Scientist: The target is a DUF4404 family protein from a Verrucomicrobiota bacterium: MRLSFIRELRQTMIQETIKQIESRIENSESLPPERRNELLGLLAKLQSETRELAKTHNDQAQSIVGFTQIATHEATRSQRDARLVKLASQGLRQSVEEFEASHPKLAQIVNTISTTLSNSGI

The starting nanobody, numbered sequentially along its chain, is: QVQLVETGGGLVQAGGSLRLSCATSGFISNNYSAGWYRQAPGKERELVASIYRPGIRIYADSVKGRFTISRDNAKNTISLEMNSLKPDDTAVYYCNIDRFGPDDETNWGQGTQVTVSS

Backbone model:
Amino acid sequence: MRLSFIRELRQTMIQETIKQIESRIENSESLPPERRNELLGLLAKLQSETRELAKTHNDQAQSIVGFTQIATHEATRSQRDARLVKLASQGLRQSVEEFEASHPKLAQIVNTISTTLSNSGI
Amino acid sequence: QVQLVETGGGLVQAGGSLRLSCATSGFISNNYSAGWYRQAPGKERELVASIYRPGIRIYADSVKGRFTISRDNAKNTISLEMNSLKPDDTAVYYCNIDRFGPDDETNWGQGTQVTVSS
């Protein structure tokens, strides 16, 4: 399998996942408009940071985006399960812990997303 | 439309093990979250475990270390390995698949009874 094909597939997977998260947020009836706009802005930054991380730490970049998708999905359900939102948000925060020193911007973006999703409906 | 059928429930003594299986009628992919929920009499349905990808699993605190969720996309199955069972684990267990998308596209099985005797 060619390295250039694998790298392109990895980048496309991150981009597609972020687009799915954005679509979920744009169509959510449970999010106030200012919260929606905040999350969409954070997701644009997350896409840029995770695409860069994927060049050297692809598995971790995929995990960060995956936990973001799970946390967003659970936080925007019409009938939320608060326990699942909390567990998913914890998984998301944990996914960036090893990068707090080396990628502080990424860690801050992820933690802000986690907090914003938790505040959208306790 | 995806159909889900749970199997593997039954009566087991405390400390015992069970393996639940959920057969799906459709292809499950990375665009789905899969999980197990349970509901005991007089209680609300609660999450037991959820899996998005092999490396991304979420467990309720009450089952961490005892239960393991897995999925086999080639066989379209979702499994829950339950060890060190306690009477408090007695419930109907439901398999669930959520499609990631703009809408809530949730699919549930009919449930399988797990009874843990002391």

Colleague: Everything said here about structures and binding comes from computational prediction, not measurement.

Scientist: Does P102->S, in the binder's CDR3, make it a better binder?

Colleague: No, it is predicted to be a much worse one. P102 rests against the target's N27, and with serine there the binder has no reliable pose. Proline restricts the backbone, so it may help shape the loop as well as supply a contact. The starting design remains the incumbent, meaning the best so far.

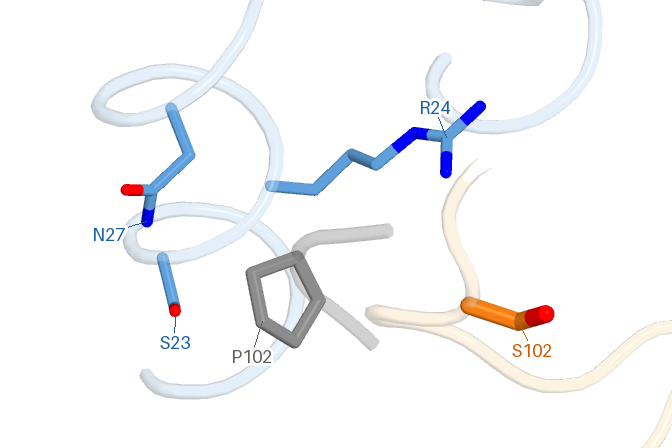
P102->S overlaid on the earlier pose near target S23, R24 and N27, with the old side chain gray, the new one orange and target residues blue. Throughout, dashed lines are the polar contacts of just the one model drawn; only those that persist from model to model count as bonds in the text.

Scientist: Tighter or looser binding after R53->Q, in CDR2?

Colleague: Looser, by prediction. R53 only grazes the target's T17 and Q62, yet the glutamine variant cannot be placed with confidence. Arginine's reach or charge may matter, though such faint contacts don't establish why. The incumbent stays.

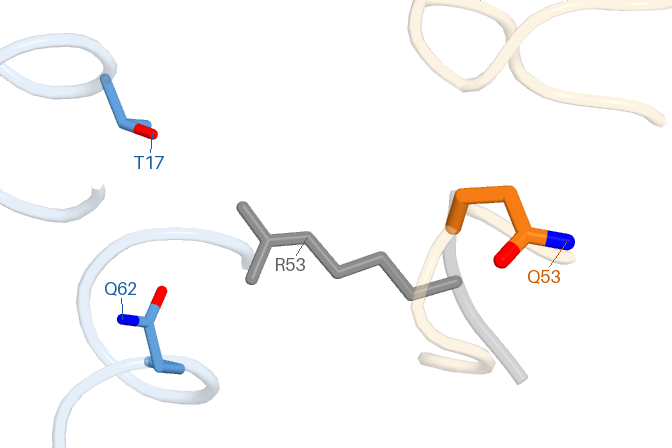
R53->Q with target T17 and Q62.

Scientist: Does G101->T make the binder bind the target better?

Colleague: No, predicted binding is far worse. G101, in CDR3, just brushes the target's R24, and threonine leaves the pose uncertain. A branched side chain could change the loop's preferred shape, but the contacts give no clear explanation. We keep glycine.

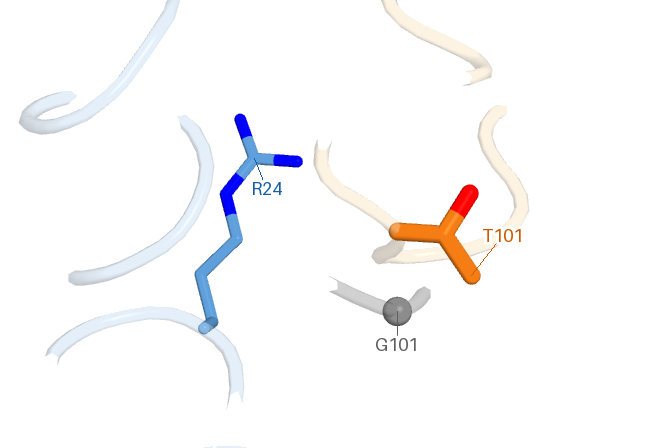
G101->T with target R24.

Scientist: Would R53->S likely compromise the binder's hold on the target?

Colleague: Yes, the predicted hold weakens. Arginine's light touch on the target's T17 and Q62 again gives way to an unresolved pose. Serine and glutamine are both polar, so polarity alone seems insufficient here. Arginine stays.

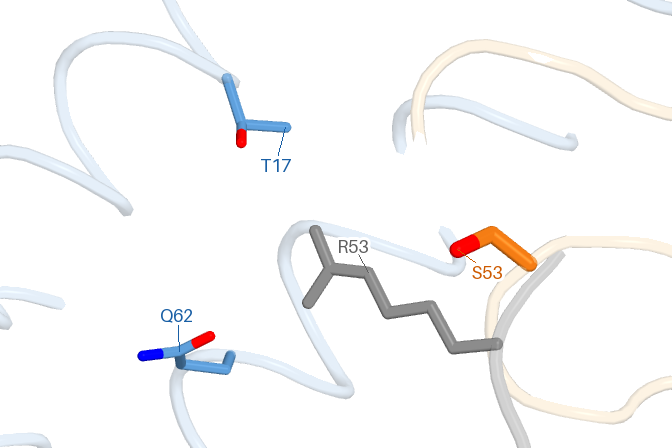
R53->S with target T17 and Q62.

Scientist: What consequence does I58->P, in CDR2, have for binding?

Colleague: Predicted binding becomes much weaker, so it is dropped. I58 lies against L87 and A88, a nonpolar patch on a target helix, and no dependable pose emerges with proline. Proline has less reach and no backbone NH, so it could cost both that packing and the local structure.

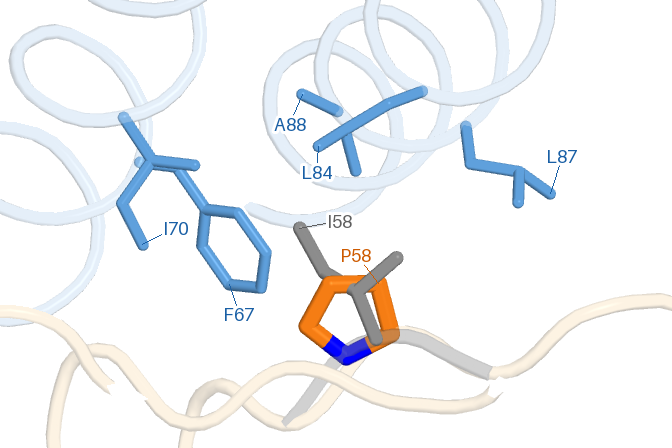
I58->P overlaid on the earlier pose, with target F67, I70, L84, L87 and A88.

Scientist: Does G101->S make this a better binder?

Colleague: No, a far worse one in the prediction. Glycine's marginal contact with the target's R24 is replaced by an uncertain pose. Serine is unbranched, so branching alone cannot account for both failures here, and the cause remains unclear. The incumbent is unchanged.

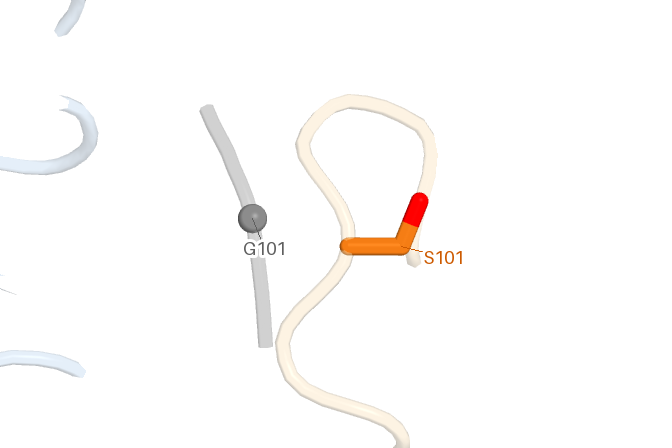
G101->S, with no target residue near enough to be drawn.

Scientist: Tighter or looser after F100->M, in CDR3?

Colleague: Much tighter, as modelled, and this variant becomes the incumbent. F100 packs against the target's Q69 and H73, while methionine keeps just H73. Elsewhere, the binder's framework E44 gains a salt bridge to target R83, and P102 gains a backbone hydrogen bond to target R24. The binder's N31 loses its hydrogen bond to Q20, I56 comes off I70, and P102 leaves N27. I infer that a flexible side chain lets the binder settle more favorably than a rigid ring does.

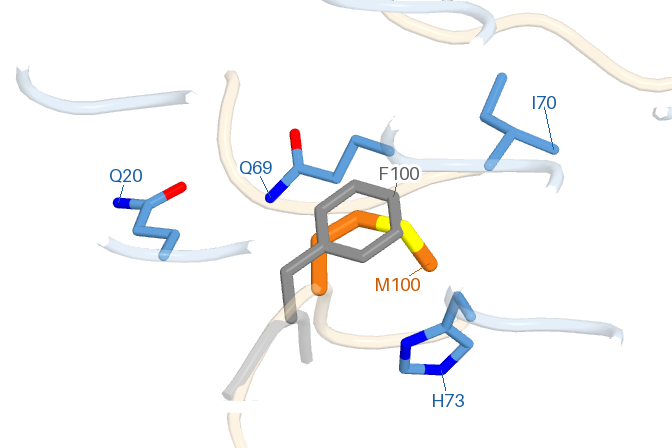
F100->M with target Q20, Q69, I70 and H73.

Scientist: Does E105->R, also in CDR3, improve binding?

Colleague: No, computed binding falls sharply. E105 has no lasting contact with the target, whereas arginine presses against the target's R77, putting positive charges together. The binder also loses its links to target R24: backbone hydrogen bonds from P102 and D103, and the salt bridge from D104. Repulsion with nothing to offset those losses is a plausible cause. The incumbent keeps F100->M alone.

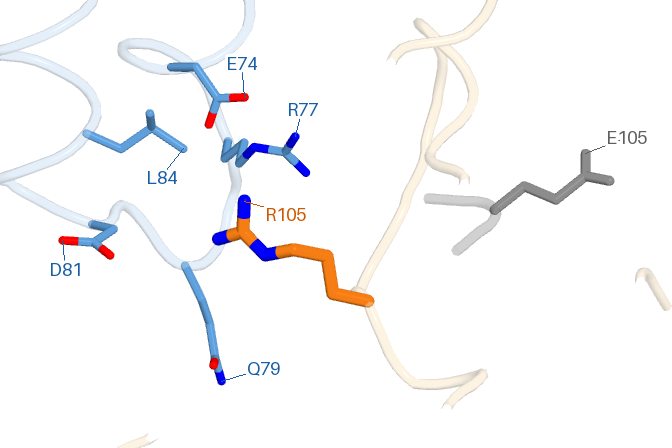
E105->R with the old binder overlaid on the new pose, showing target E74, R77, Q79, D81 and L84.

Scientist: Would S33->L, in CDR1, likely compromise the hold?

Colleague: Unlikely; the hold is predicted to tighten. Serine makes no persistent contact, but leucine reaches I70 on a target helix. A larger nonpolar side chain can shield that isoleucine from water, which probably explains the gain. The incumbent now carries S33->L/F100->M.

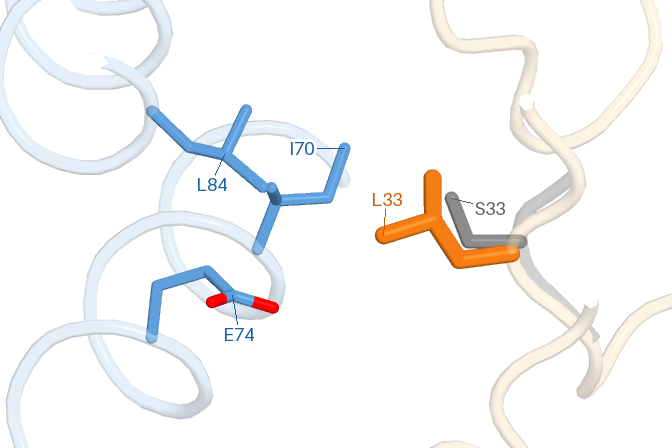
S33->L with target I70, E74 and L84.

Scientist: What consequence does E105->R have on this incumbent?

Colleague: Predicted binding becomes stronger. Where glutamate has no steady partner, arginine now forms a salt bridge with the target's E74, and the binder's D98 gains a hydrogen bond to target H73. R105 is still near R77, and the same links from P102, D103 and D104 to R24 disappear.

Scientist: Why does the same substitution fare differently?

Colleague: The two variants differ only at position 33. Leucine there may seat the binder so that R105 finds an opposite charge, compensating for the costs. The incumbent becomes S33->L/F100->M/E105->R.

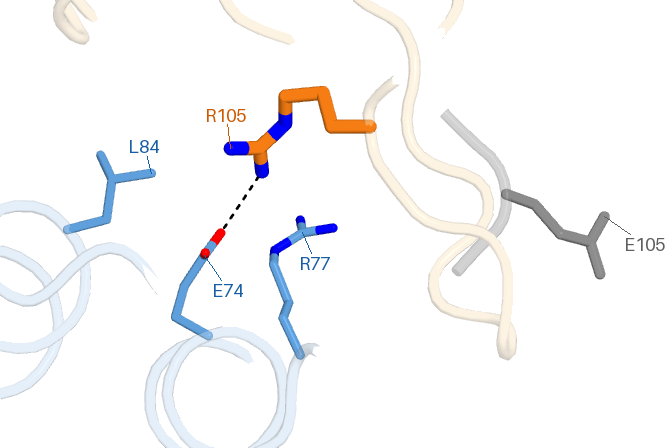
E105->R with the old binder overlaid on the new pose, showing target E74, R77 and L84.

Scientist: Does Y52->P, in CDR2, make a better binder?

Colleague: No, the prediction is for a much worse one. Y52 hydrogen-bonds to the target's Q69 and packs against Q69 and I70, its hydroxyl and ring suiting a partly polar, partly greasy surface. Proline offers neither and may distort the backbone, and the variant has no trustworthy pose. Tyrosine stays.

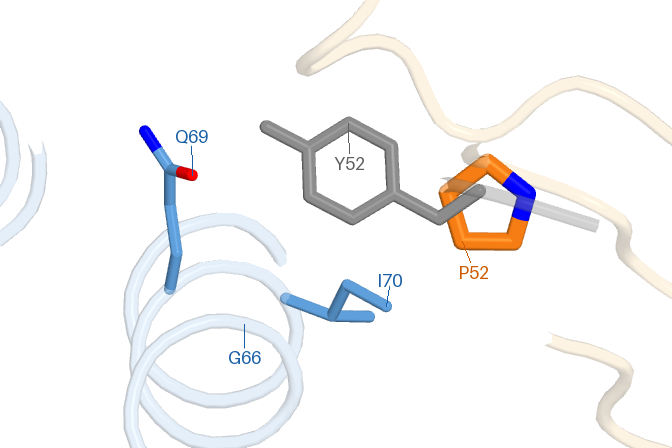
Y52->P overlaid on the earlier pose, with target G66, Q69 and I70.

Scientist: Tighter or looser after G101->W?

Colleague: Neither, really; predicted binding is about the same. In the incumbent, G101 makes a backbone hydrogen bond to the target's R24. Tryptophan finds no stable contact, but the binder's M100 takes over that bond. Its D103 also gains packing and a salt bridge with target R77, while D104 loses its hydrogen bond to target S78. The loop seems to trade contacts evenly, so the incumbent stands.

Scientist: How does that fit with serine and threonine?

Colleague: Those variants are built on the starting design, so the backgrounds differ. At least in this one, position 101 has room for a large side chain.

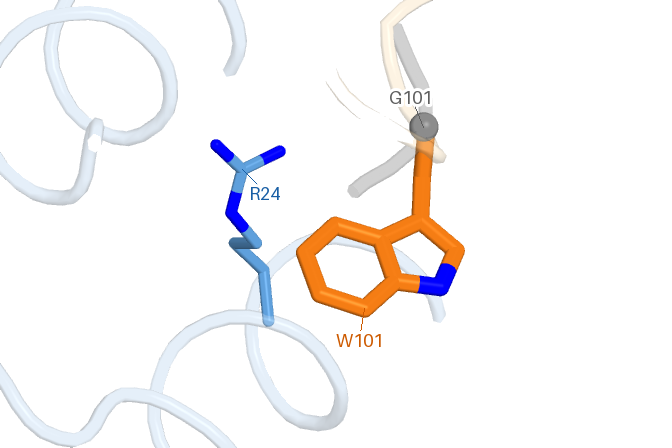
G101->W with target R24.

Scientist: Does L33->A make the binder bind better?

Colleague: No, modelled binding is far worse. Leucine's packing against the target's I70 vanishes, and alanine has no regular partner. The binder's I56 also loses target S63, and D104 loses its bond to S78. Alanine is nonpolar but apparently too short to reach I70, so leucine is retained.

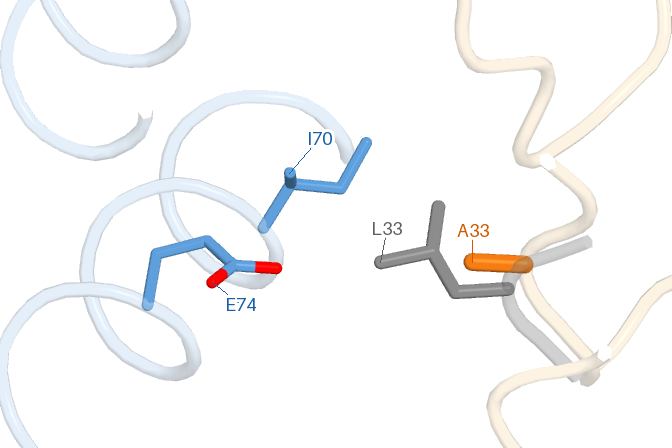
L33->A with target I70 and E74.

Scientist: Would R53->T likely compromise the hold?

Colleague: Yes, severely, according to the prediction. In the incumbent, R53 hydrogen-bonds to T17 on a target helix. Threonine makes no sustained contact, and the bond from the binder's D104 to target S78 goes too. Glutamine, serine and threonine are all shorter and uncharged, so length, charge or both may be what counts. We keep R53.

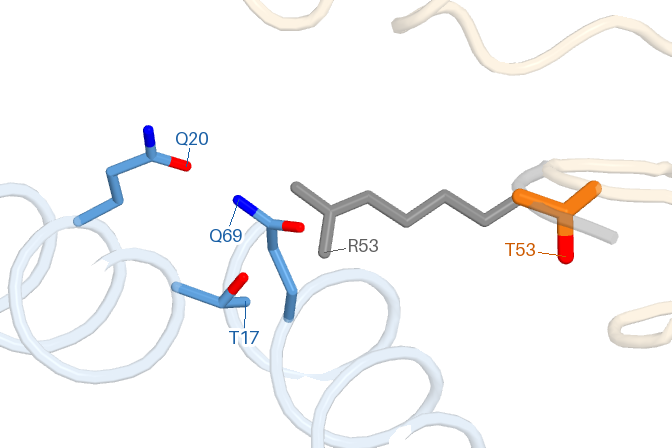
R53->T with target T17, Q20 and Q69.

Scientist: What consequence does I58->F have for binding?

Colleague: It is expected to become weaker. I58 now nestles against the target's F67, I70, L87 and A88, and phenylalanine touches the same residues, so the contacts don't explain the decline. Perhaps a broad, flat ring fits between those helices less well than a compact branched chain. Isoleucine stays.

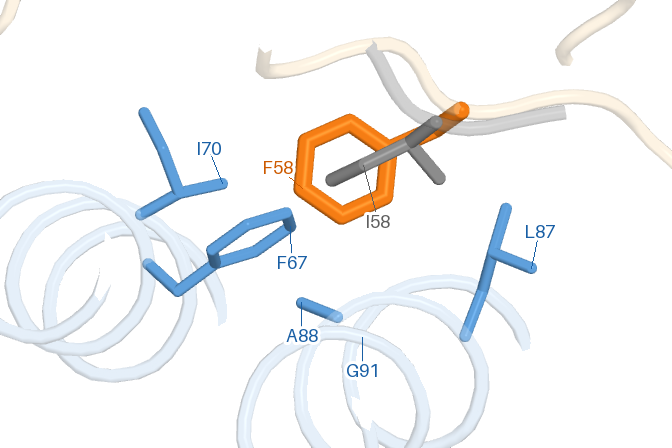
I58->F with target F67, I70, L87, A88 and G91.

Scientist: Does L33->G make this a better binder?

Colleague: No, a far worse one by prediction, and it is set aside. Glycine has no side chain to cover the target's I70. The binder's I56 picks up I70 and D103 bonds to S78, but Y52 loses its packing and hydrogen bond with Q69, and D104 lets go of S78. With serine and alanine also trailing leucine, nonpolar bulk here appears to support neighboring contacts as well as its own.

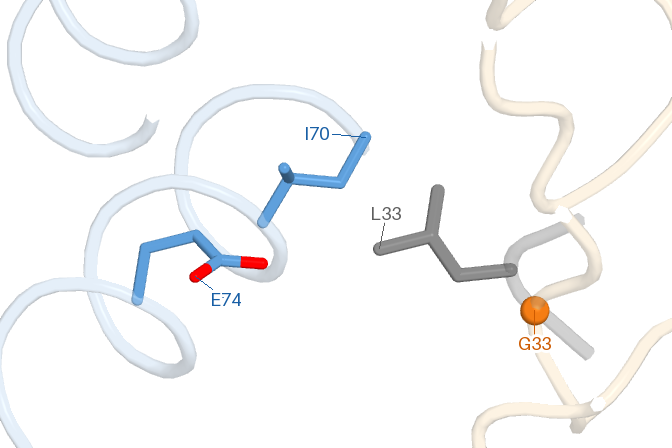
L33->G with target I70 and E74.

Scientist: Tighter or looser with I58->P on the present incumbent?

Colleague: Much looser, the prediction says. Isoleucine's fit against the target's F67, I70, L87 and A88 gives way to a pose too uncertain to interpret. The accumulated substitutions don't make proline tolerable here, and the incumbent holds.

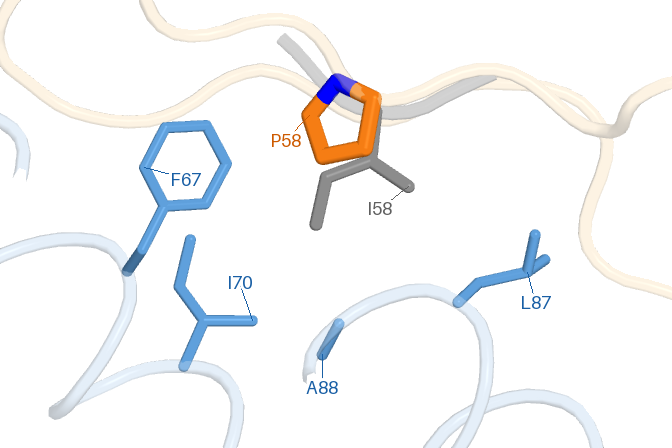
I58->P overlaid on the earlier pose, with target F67, I70, L87 and A88.

Scientist: Does I58->A make the binder bind better?

Colleague: No, predicted binding drops steeply, and no convincing pose is found. Alanine removes most of the side chain that meets the target's F67, I70, L87 and A88. It lacks proline's backbone constraint, so lost filling may be enough to explain both. Phenylalanine keeps the contacts and suffers less, which suggests that volume matters most and shape refines the fit. Isoleucine remains.

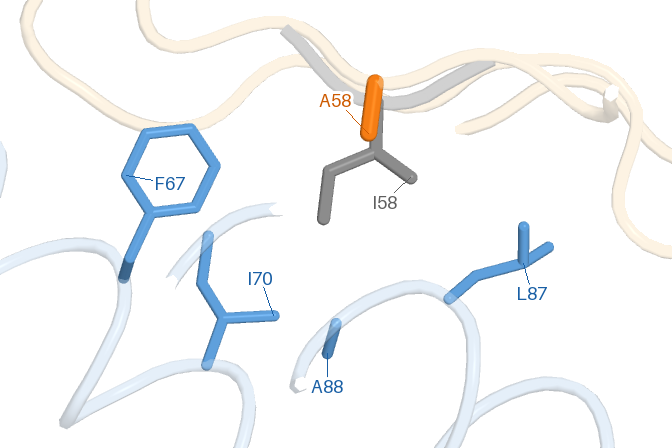
I58->A overlaid on the earlier pose, with target F67, I70, L87 and A88.

Scientist: Which design is best overall?

Colleague: S33->L/F100->M/E105->R, which has a confidently modelled interface and is predicted to bind far better than the start. Its sequence is: QVQLVETGGGLVQAGGSLRLSCATSGFISNNYLAGWYRQAPGKERELVASIYRPGIRIYADSVKGRFTISRDNAKNTISLEMNSLKPDDTAVYYCNIDRMGPDDRTNWGQGTQVTVSS

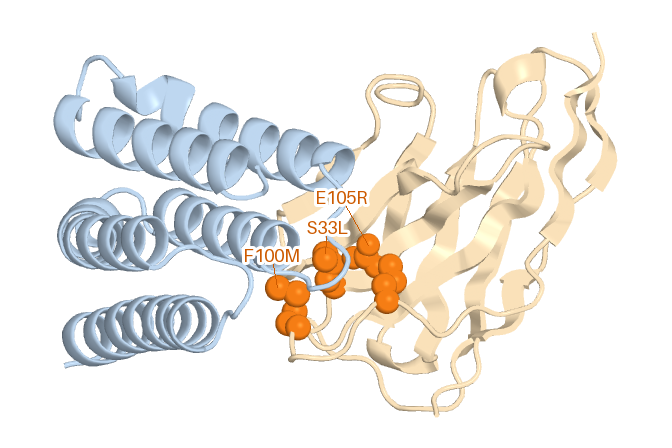
The whole final complex, with the target pale blue, the binder pale orange and the side chains that differ from the start as orange spheres.

Scientist: So what does this target want from a binder?

Colleague: The predictions favor well-fitted nonpolar side chains against its helices. Binder L33 covers target I70, I58 fills the patch of F67, I70, L87 and A88, and Y52 combines packing on Q69 and I70 with a hydrogen bond to Q69. Flexible methionine is preferred over phenylalanine at 100, against Q69 and H73. Binder I56, on S63, G66 and F67, and L47, on L84, extend that surface, though no variant tests them.

Around it, they favor polar partners: binder R53 reaching target T17, and R105 pairing with E74, a benefit seen only with L33 present. The model also pairs binder D98 with H73 and R77, E44 and the R45 backbone with R83, D104 with S78, and the G101 backbone with R24.

They disfavor small residues at 33 or 58, phenylalanine at 58, proline at 52 or 58, and shorter neutral residues at 53. Serine or threonine at 101 and serine at 102 fare badly in the starting design, while tryptophan at 101 adds nothing to the improved one. A positive charge beside the target's R77 looks best avoided unless it can also pair with E74.